The nanobody in this exercise covers a mostly helical surface of a DUF2591 domain-containing protein from Gammaproteobacteria, where nonpolar side chains lie among acidic and polar ones. All structures and binding effects described here are computed, and none is measured.

Target sequence: MNVATLEGKELDYWMYKHACEVLENNGTKEEFESGYADGRFHFCEDKALLPDLLETYTINLQRLAGEWLASTSGHSYYADSPLVAANRLVIALRFGSNVEE

Starting nanobody: QVQLVESGGGLVQAEGSLRLSCLVSGDSFAAELMGWYRQAPGKQREFVARILWGTIIFYADSVRGRFTISKDNSKKTLYLQMGSLQPEDTAVYYCRLLRRGDYWGQGTQVTVSS

This is the structural model for those sequences.
């Protein structure tokens, strides 16, 4: 699946997969997995997440032609919202431009 | 480069409270993970509390309900508020920041007397 097309629940799923890899050696992954399964995380809609993502991954945001461009280190993704563009970019930084289950 | 300096440790009586601080200096305060770990004498280092992407918080079962992790972005400081302290909480406490690299502080001693 092309990361540039991820939205909604599919986008949240791959953000969740990214988080699971960060957490795997920390002993808290089970609690996070349970919380995700219960529908408690909405990464592509949680605007509070955006400032920390931008700074963590050194993401630049630009408004361009009615869309948002998120870019870092020669990688870029567009979306209708800055949070979705940033989420797509963060997923791609770990998994590449195509993701498969 | 990122540098971490812990403070706020010390000697406290059982049932007492302490607040640990971790000042982050260098490029950025934001990280994939920010957290507190501890190591008691003769034991392996263990996870205490963590923040994922600055917002999602996790606690070890042994401290849940007694400890609170928080941060202040403007001060570039990570906190651990420790309440209802018990002798079992005696350890060196370390802050950790995972951002492109894995950074650890030097540690601060917490000693809880009975």
């Amino acid at each position: 699946m092309n990361v540039a097309t991820l939205e909604g629940k599919e986008l949240d799923y791959w953000m969740y997969k990214h988080a699971c890899e960060v957490l795997e050696n920390n002993g808290t992954k089970e609690e996070f997995e349970s919380g995700y399964a219960d529908g408690r995380f909405h990464f592509c809609e949680d605007k509070a997440l955006l400032p920390d993502l931008l700074e963590t991954y050194t993401i630049n945001l630009q408004r361009l032609a009615g869309e948002w461009l998120a870019s870092t280190s020669g990688h870029s993704y567009y979306a209708d919202s800055p949070l979705v563009a940033a989420n797509r970019l963060v997923i791609a930084l770990r998994f590449g431009s195509n993701v498969e289950e | 480069q990122v540098q971490l300096v812990e403070s706020g440790g010390g000697l406290v009586q059982a049932e007492g409270s302490l607040r640990l601080s971790c000042l982050v200096s260098g490029d950025s305060f934001a990280a994939e993970l920010m957290g507190w770990y501890r190591q008691a004498p003769g034991k392996q280092r263990e996870f205490v509390a963590r923040i994922l992407w600055g917002t999602i918080i996790f606690y070890a079962d042994s401290v849940r309900g007694r400890f609170t992790i928080s941060k202040d972005n403007s001060k570039k400081t990570l906190y651990l508020q420790m309440g209802s302290l018990q002798p079992e909480d005696t350890a060196v406490y370390y802050c950790r920041l995972l951002r492109r690299g894995d950074y650890w502080g030097q540690g601060t001693q917490v000693t809880v007397s009975s």

Numbering runs sequentially along each chain, without an antibody scheme. Each round makes substitutions in the working design, the best nanobody so far, and is compared with it.

Round 1. What does R to N at position 100, in CDR3, do?

Prediction: The ranking is essentially unchanged, and the working design stays. Arginine only grazes target T58 and asparagine finds no lasting partner, so this side chain seems to contribute little.

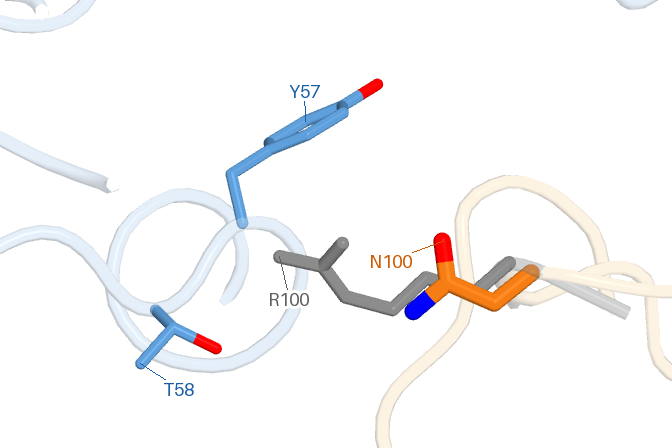
R to N at position 100 near target Y57 and T58, with the old side chain gray, the new one orange and target residues blue. Dashes in these pictures mark polar contacts in a single prediction; the description keeps to bonds found in a majority of the models.

Round 2. What follows from G to Y at position 54 and F to I at position 58, in CDR2, with R to F at position 99 in CDR3?

Prediction: The variant ranks far lower and cannot be placed reliably on the target. In the working design, G54 brushes target D52, F58 rests on target L23, T28 and F32, and R99 hydrogen-bonds to the backbone of target E55. Crowding at 54 or lost aromatic packing at 58 could be responsible.

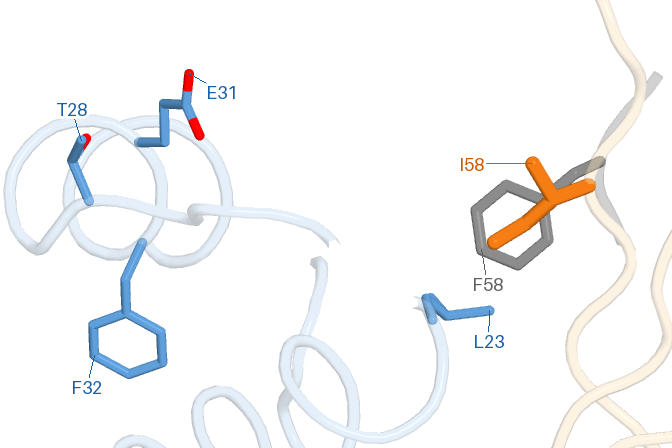
F to I at position 58, with target L23, T28, E31 and F32.

Round 3. How does the nanobody fare with E to Y at position 32 and L to T at position 33, in CDR1, plus W to F at position 53 in CDR2?

Prediction: It is a far poorer predicted binder, with no dependable binding geometry. Originally, binder E32 and L33 touch target V22, while W53 nestles among target M15, H18, A19, F43, L49 and L53 and hydrogen-bonds to Y57. Phenylalanine is smaller and lacks tryptophan's donor, a plausible but unisolated cause.

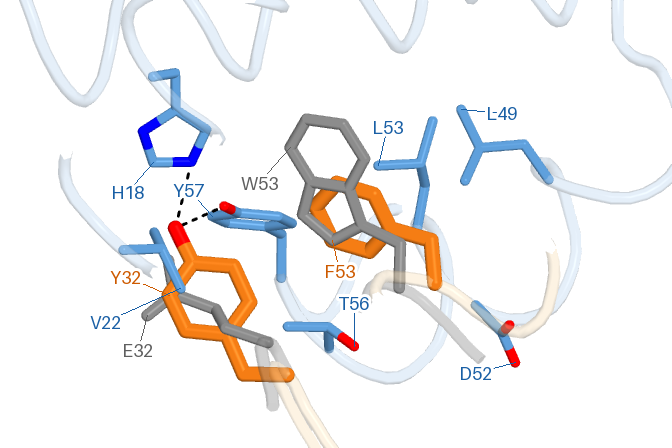
W to F at position 53 and E to Y at position 32, near target H18, V22, L53 and Y57.

Round 4. What about E to R at position 32 with L to F at position 33?

Prediction: The modelled interaction gets much weaker, and its geometry is uncertain. Binder E32 pairs with target R94 and hydrogen-bonds to Y57. Arginine would set like charges together, and phenylalanine may crowd target V22.

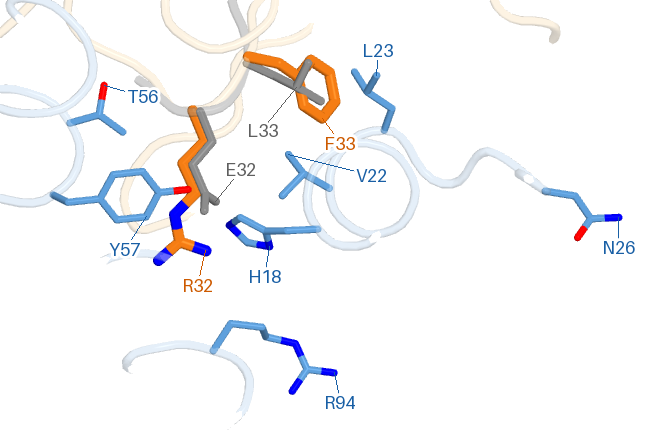
E to R at position 32 and L to F at position 33, near target V22, Y57 and R94.

Round 5. What comes of A to P at position 30, in CDR1, and R to P at position 99?

Prediction: This variant ranks higher and becomes the working design. Binder P30 keeps alanine's contact with target E55 and adds T56. P99 gives up arginine's hydrogen bond, and CDR1 loses those to target E55 and T56, but binder L33, W53 and F58 gain packing. Either proline may help by restricting its loop.

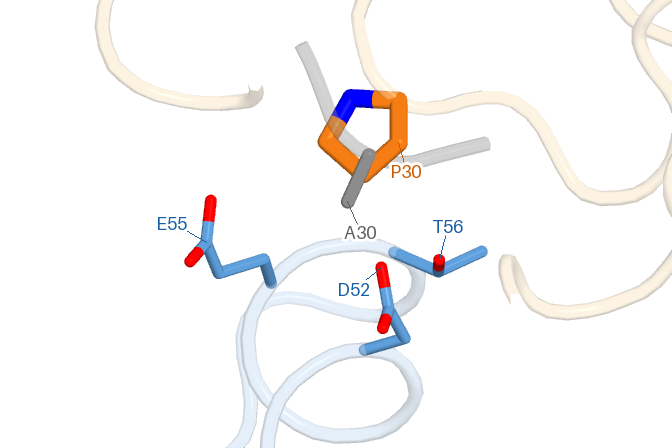
A to P at position 30, with target D52, E55 and T56.

Round 6. Where do P to S at position 30, G to A at position 54 and F to Y at position 58 lead?

Prediction: The design ranks much lower. Serine only skims target E55 and T56, and alanine, like glycine, hardly reaches D52. Tyrosine loses phenylalanine's hold on target L23, T28, E31 and F32, perhaps because its hydroxyl fits poorly, though all three substitutions may contribute.

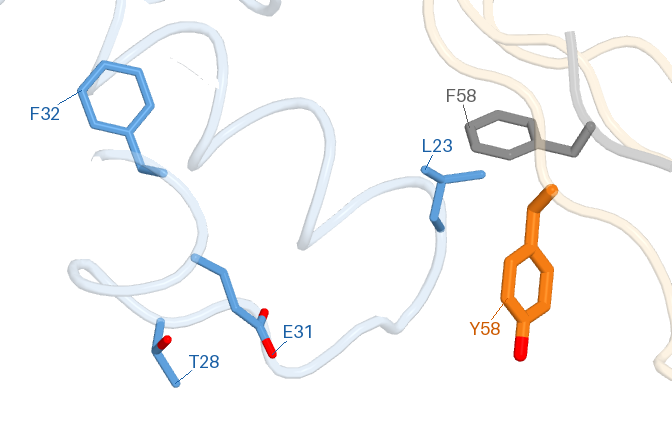
F to Y at position 58, with target L23, T28, E31 and F32.

Round 7. What is the effect of E to M at position 32 alone?

Prediction: The modelled interaction gets stronger, and M32 is carried forward. Glutamate's hydrogen bonds to target H18 and Y57 and its salt bridge to R94 give way to methionine lying against H18, A19 and V22. A flexible nonpolar chain probably suits this helix face better, since burying a charge costs favorable contact with water.

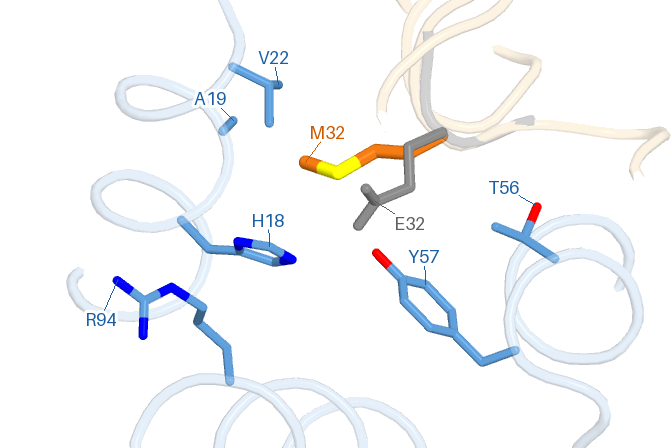
E to M at position 32, with target H18, A19, V22, Y57 and R94.

Round 8. How do R to L at position 50, in CDR2, and L to R at position 98 and R to S at position 100, in CDR3, compare?

Prediction: Together they make a better predicted binder, the new working design. Binder L50 packs against target T28, replacing arginine's hydrogen bond there and forgoing its salt bridge to E24. R98 hydrogen-bonds to the backbone of target V22, whereas leucine only grazed E24. S100 has no stable contact. The gain cannot be assigned to one substitution.

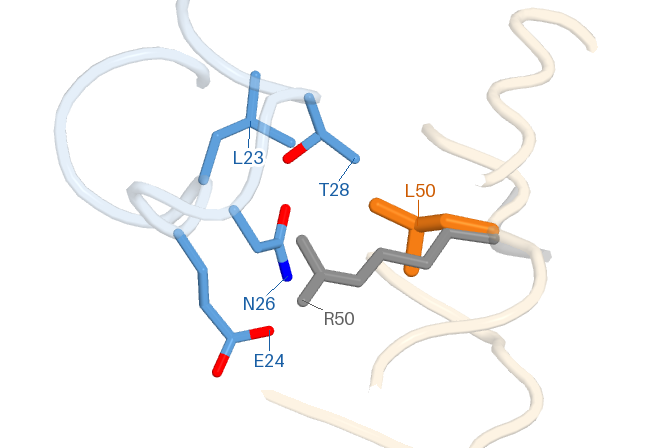
R to L at position 50, with target L23, E24, N26 and T28.

Round 9. What happens with W to T at position 53 and F to D at position 58?

Prediction: The ranking falls sharply, and no reliable complex emerges. Two large rings give way to small polar groups, probably leaving the hollow by target M15 and F43 unfilled and putting a negative charge near target E31.

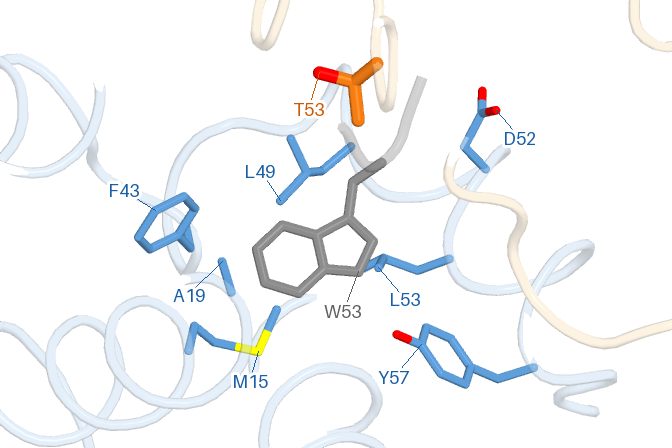
W to T at position 53, laid onto the earlier design's pose, with target M15, A19, F43, L53 and Y57.

Round 10. What results from M to Y at position 32 and L to R at position 50?

Prediction: The modelled interaction is far weaker. Tyrosine touches target V22 and T56 but loses H18 and A19, suggesting that a rigid ring cannot follow methionine's path. Arginine makes only glancing contacts, and both it and binder F47 are left without packing on target T28.

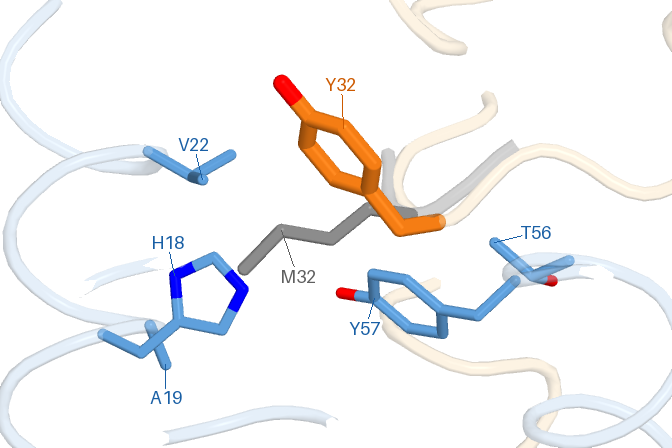
M to Y at position 32, with target H18, A19, V22 and T56.

Round 11. How do M to Q at position 32 and T to F at position 55, in CDR2, perform?

Prediction: They give a much poorer predicted binder. Glutamine hydrogen-bonds to target H18 and Y57, as glutamate did, but of methionine's packing keeps only V22. Phenylalanine shifts from threonine's target partners, A48 and L49, to D46 and A48. Either polarity at 32 or bulk at 55 could be the cost.

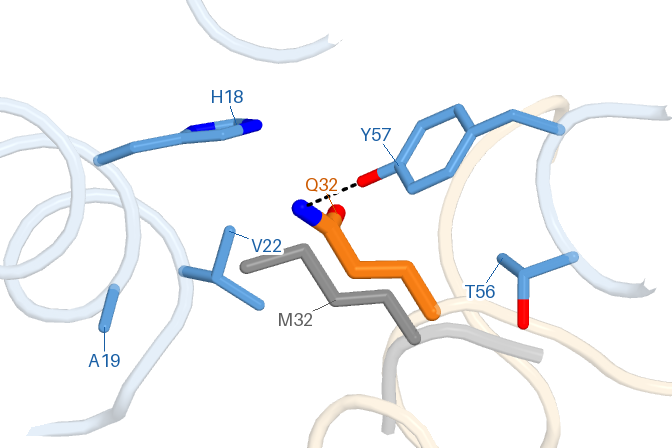
M to Q at position 32, with target H18, A19, V22 and Y57.

Round 12. What do L to Y at position 50 and P to I at position 99 bring?

Prediction: The variant ranks lower. Tyrosine keeps the contact with target T28 and adds a hydrogen bond to E24. Isoleucine, however, loses the contact with target V22 that proline has had since round 7, and may loosen CDR3.

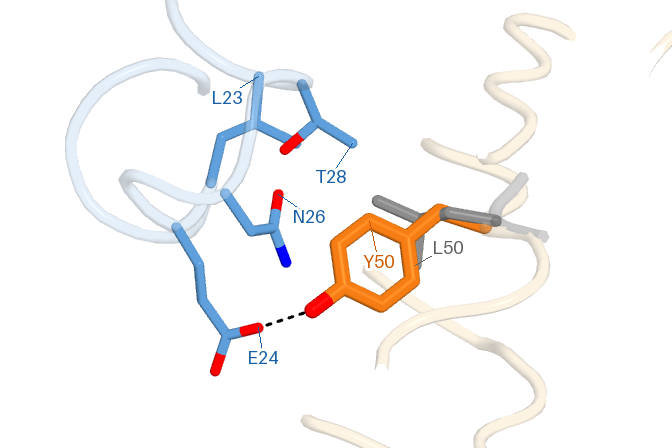
L to Y at position 50, with target L23, E24, N26 and T28.

Round 13. What if M to Y at position 32 accompanies R to L at position 98?

Prediction: The modelled interaction weakens greatly. Tyrosine packs only against target V22, and leucine cannot make arginine's side-chain hydrogen bond to that residue's backbone. As in round 10, binder W53 loses packing on target Y57, hinting that tyrosine disturbs its neighbor.

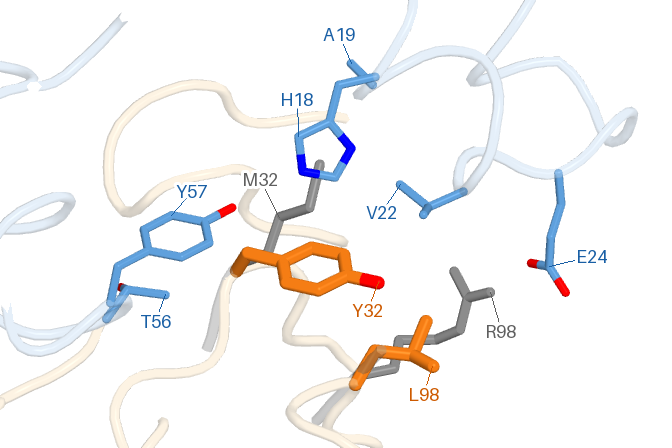
M to Y at position 32 and R to L at position 98, near target H18, A19, V22 and E24.

Round 14. How does the design respond to P to L at position 30, L to N at position 50 and F to L at position 58?

Prediction: It ranks far lower. Asparagine loses target T28, yet binder L30 adds target D52 and T56, and L58 keeps phenylalanine's partners while adding target L23. The contacts alone do not explain so large a drop.

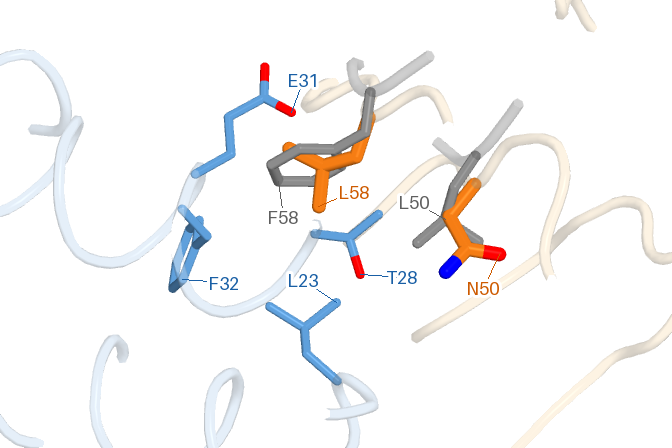
F to L at position 58 and L to N at position 50, with target L23, T28, E31 and F32.

Round 15. What follows T to L at position 55, F to N at position 58 and R to H at position 96, in CDR3?

Prediction: The result is a far poorer predicted binder. Leucine retains target A48 and L49, but asparagine keeps only E31, losing T28 and F32. Histidine, shorter and mostly neutral, drops arginine's salt bridge to target E24. Both losses may matter.

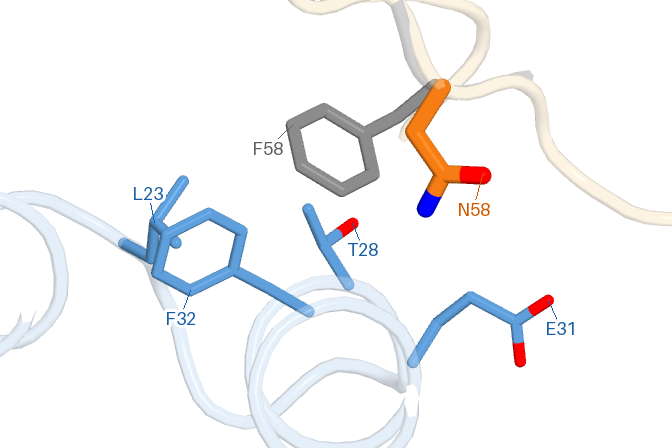
F to N at position 58, with target L23, T28, E31 and F32.

Round 16. What does L to Y at position 52, in CDR2, do by itself?

Prediction: The modelled interaction gets much weaker. Leucine sits between target A19 and F32. Tyrosine reaches V22 and hydrogen-bonds to the A19 backbone but leaves F32, while binder W53 and T55 each lose a packing partner. The ring is probably too large for this space.

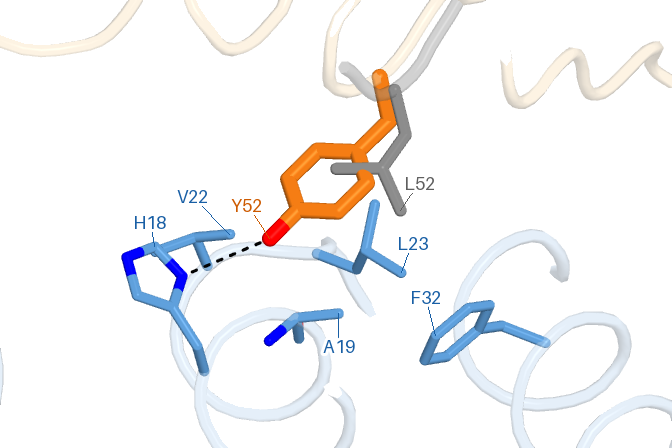
L to Y at position 52, with target A19, V22 and F32.

Round 17. What is the effect of M to E at position 32?

Prediction: The variant ranks lower. Glutamate regains its polar links to target H18, Y57 and R94, but both it and binder L52 lose packing on target A19. This mirrors round 7 and supports a preference for nonpolar fit here.

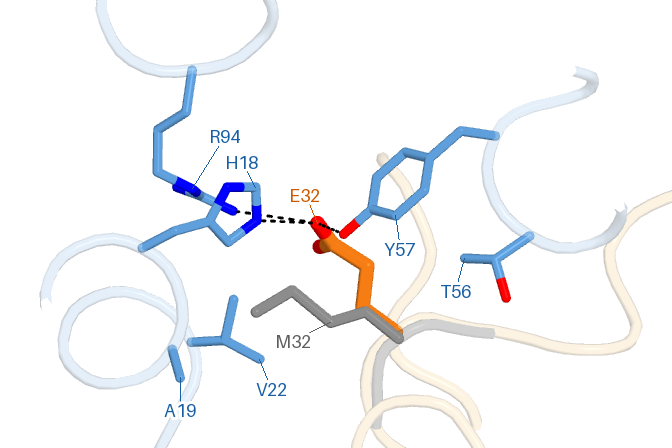
M to E at position 32, with target H18, A19, V22, Y57 and R94.

The best design overall is that of round 8, carrying P30, M32, L50, R98, P99 and S100. It ranks far above the start, and its predicted interface is confident.

Final nanobody: QVQLVESGGGLVQAEGSLRLSCLVSGDSFPAMLMGWYRQAPGKQREFVALILWGTIIFYADSVRGRFTISKDNSKKTLYLQMGSLQPEDTAVYYCRLRPSGDYWGQGTQVTVSS

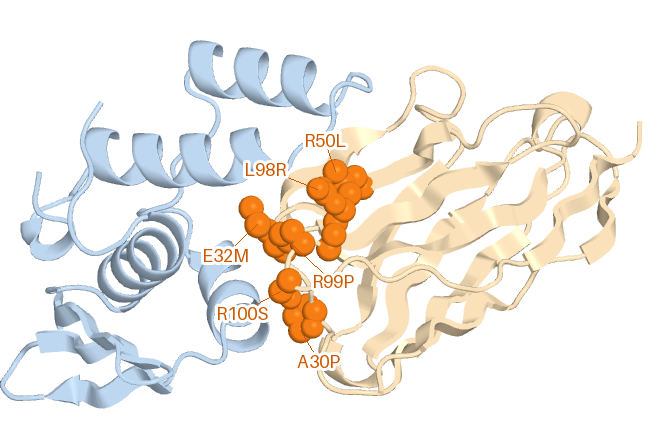
The final complex, with the target pale blue, the binder pale orange and side chains that differ from the start as orange spheres.

The predictions favor a closely fitted nonpolar core. The clearest evidence is for flexible methionine at binder position 32, against target H18, A19 and V22, and compact leucine at 52, between target A19 and F32. Binder W53 fills the hollow by target M15, F43 and Y57, and F58 covers target T28, E31 and F32. Every variant replacing either ring ranks far lower, though always with other substitutions present.

Around this core, the favored design has prolines at 30 and 99, leucine at 50, and basic side chains facing acids: binder R96, R64 and K71 pair with target E24, E31 and D52, respectively. Binder R98 bonds to the backbone of target V22. The predictions argue against shrinking the aromatic anchors, placing tyrosine at 52 or probably 32, and trading snug packing for extra hydrogen bonds.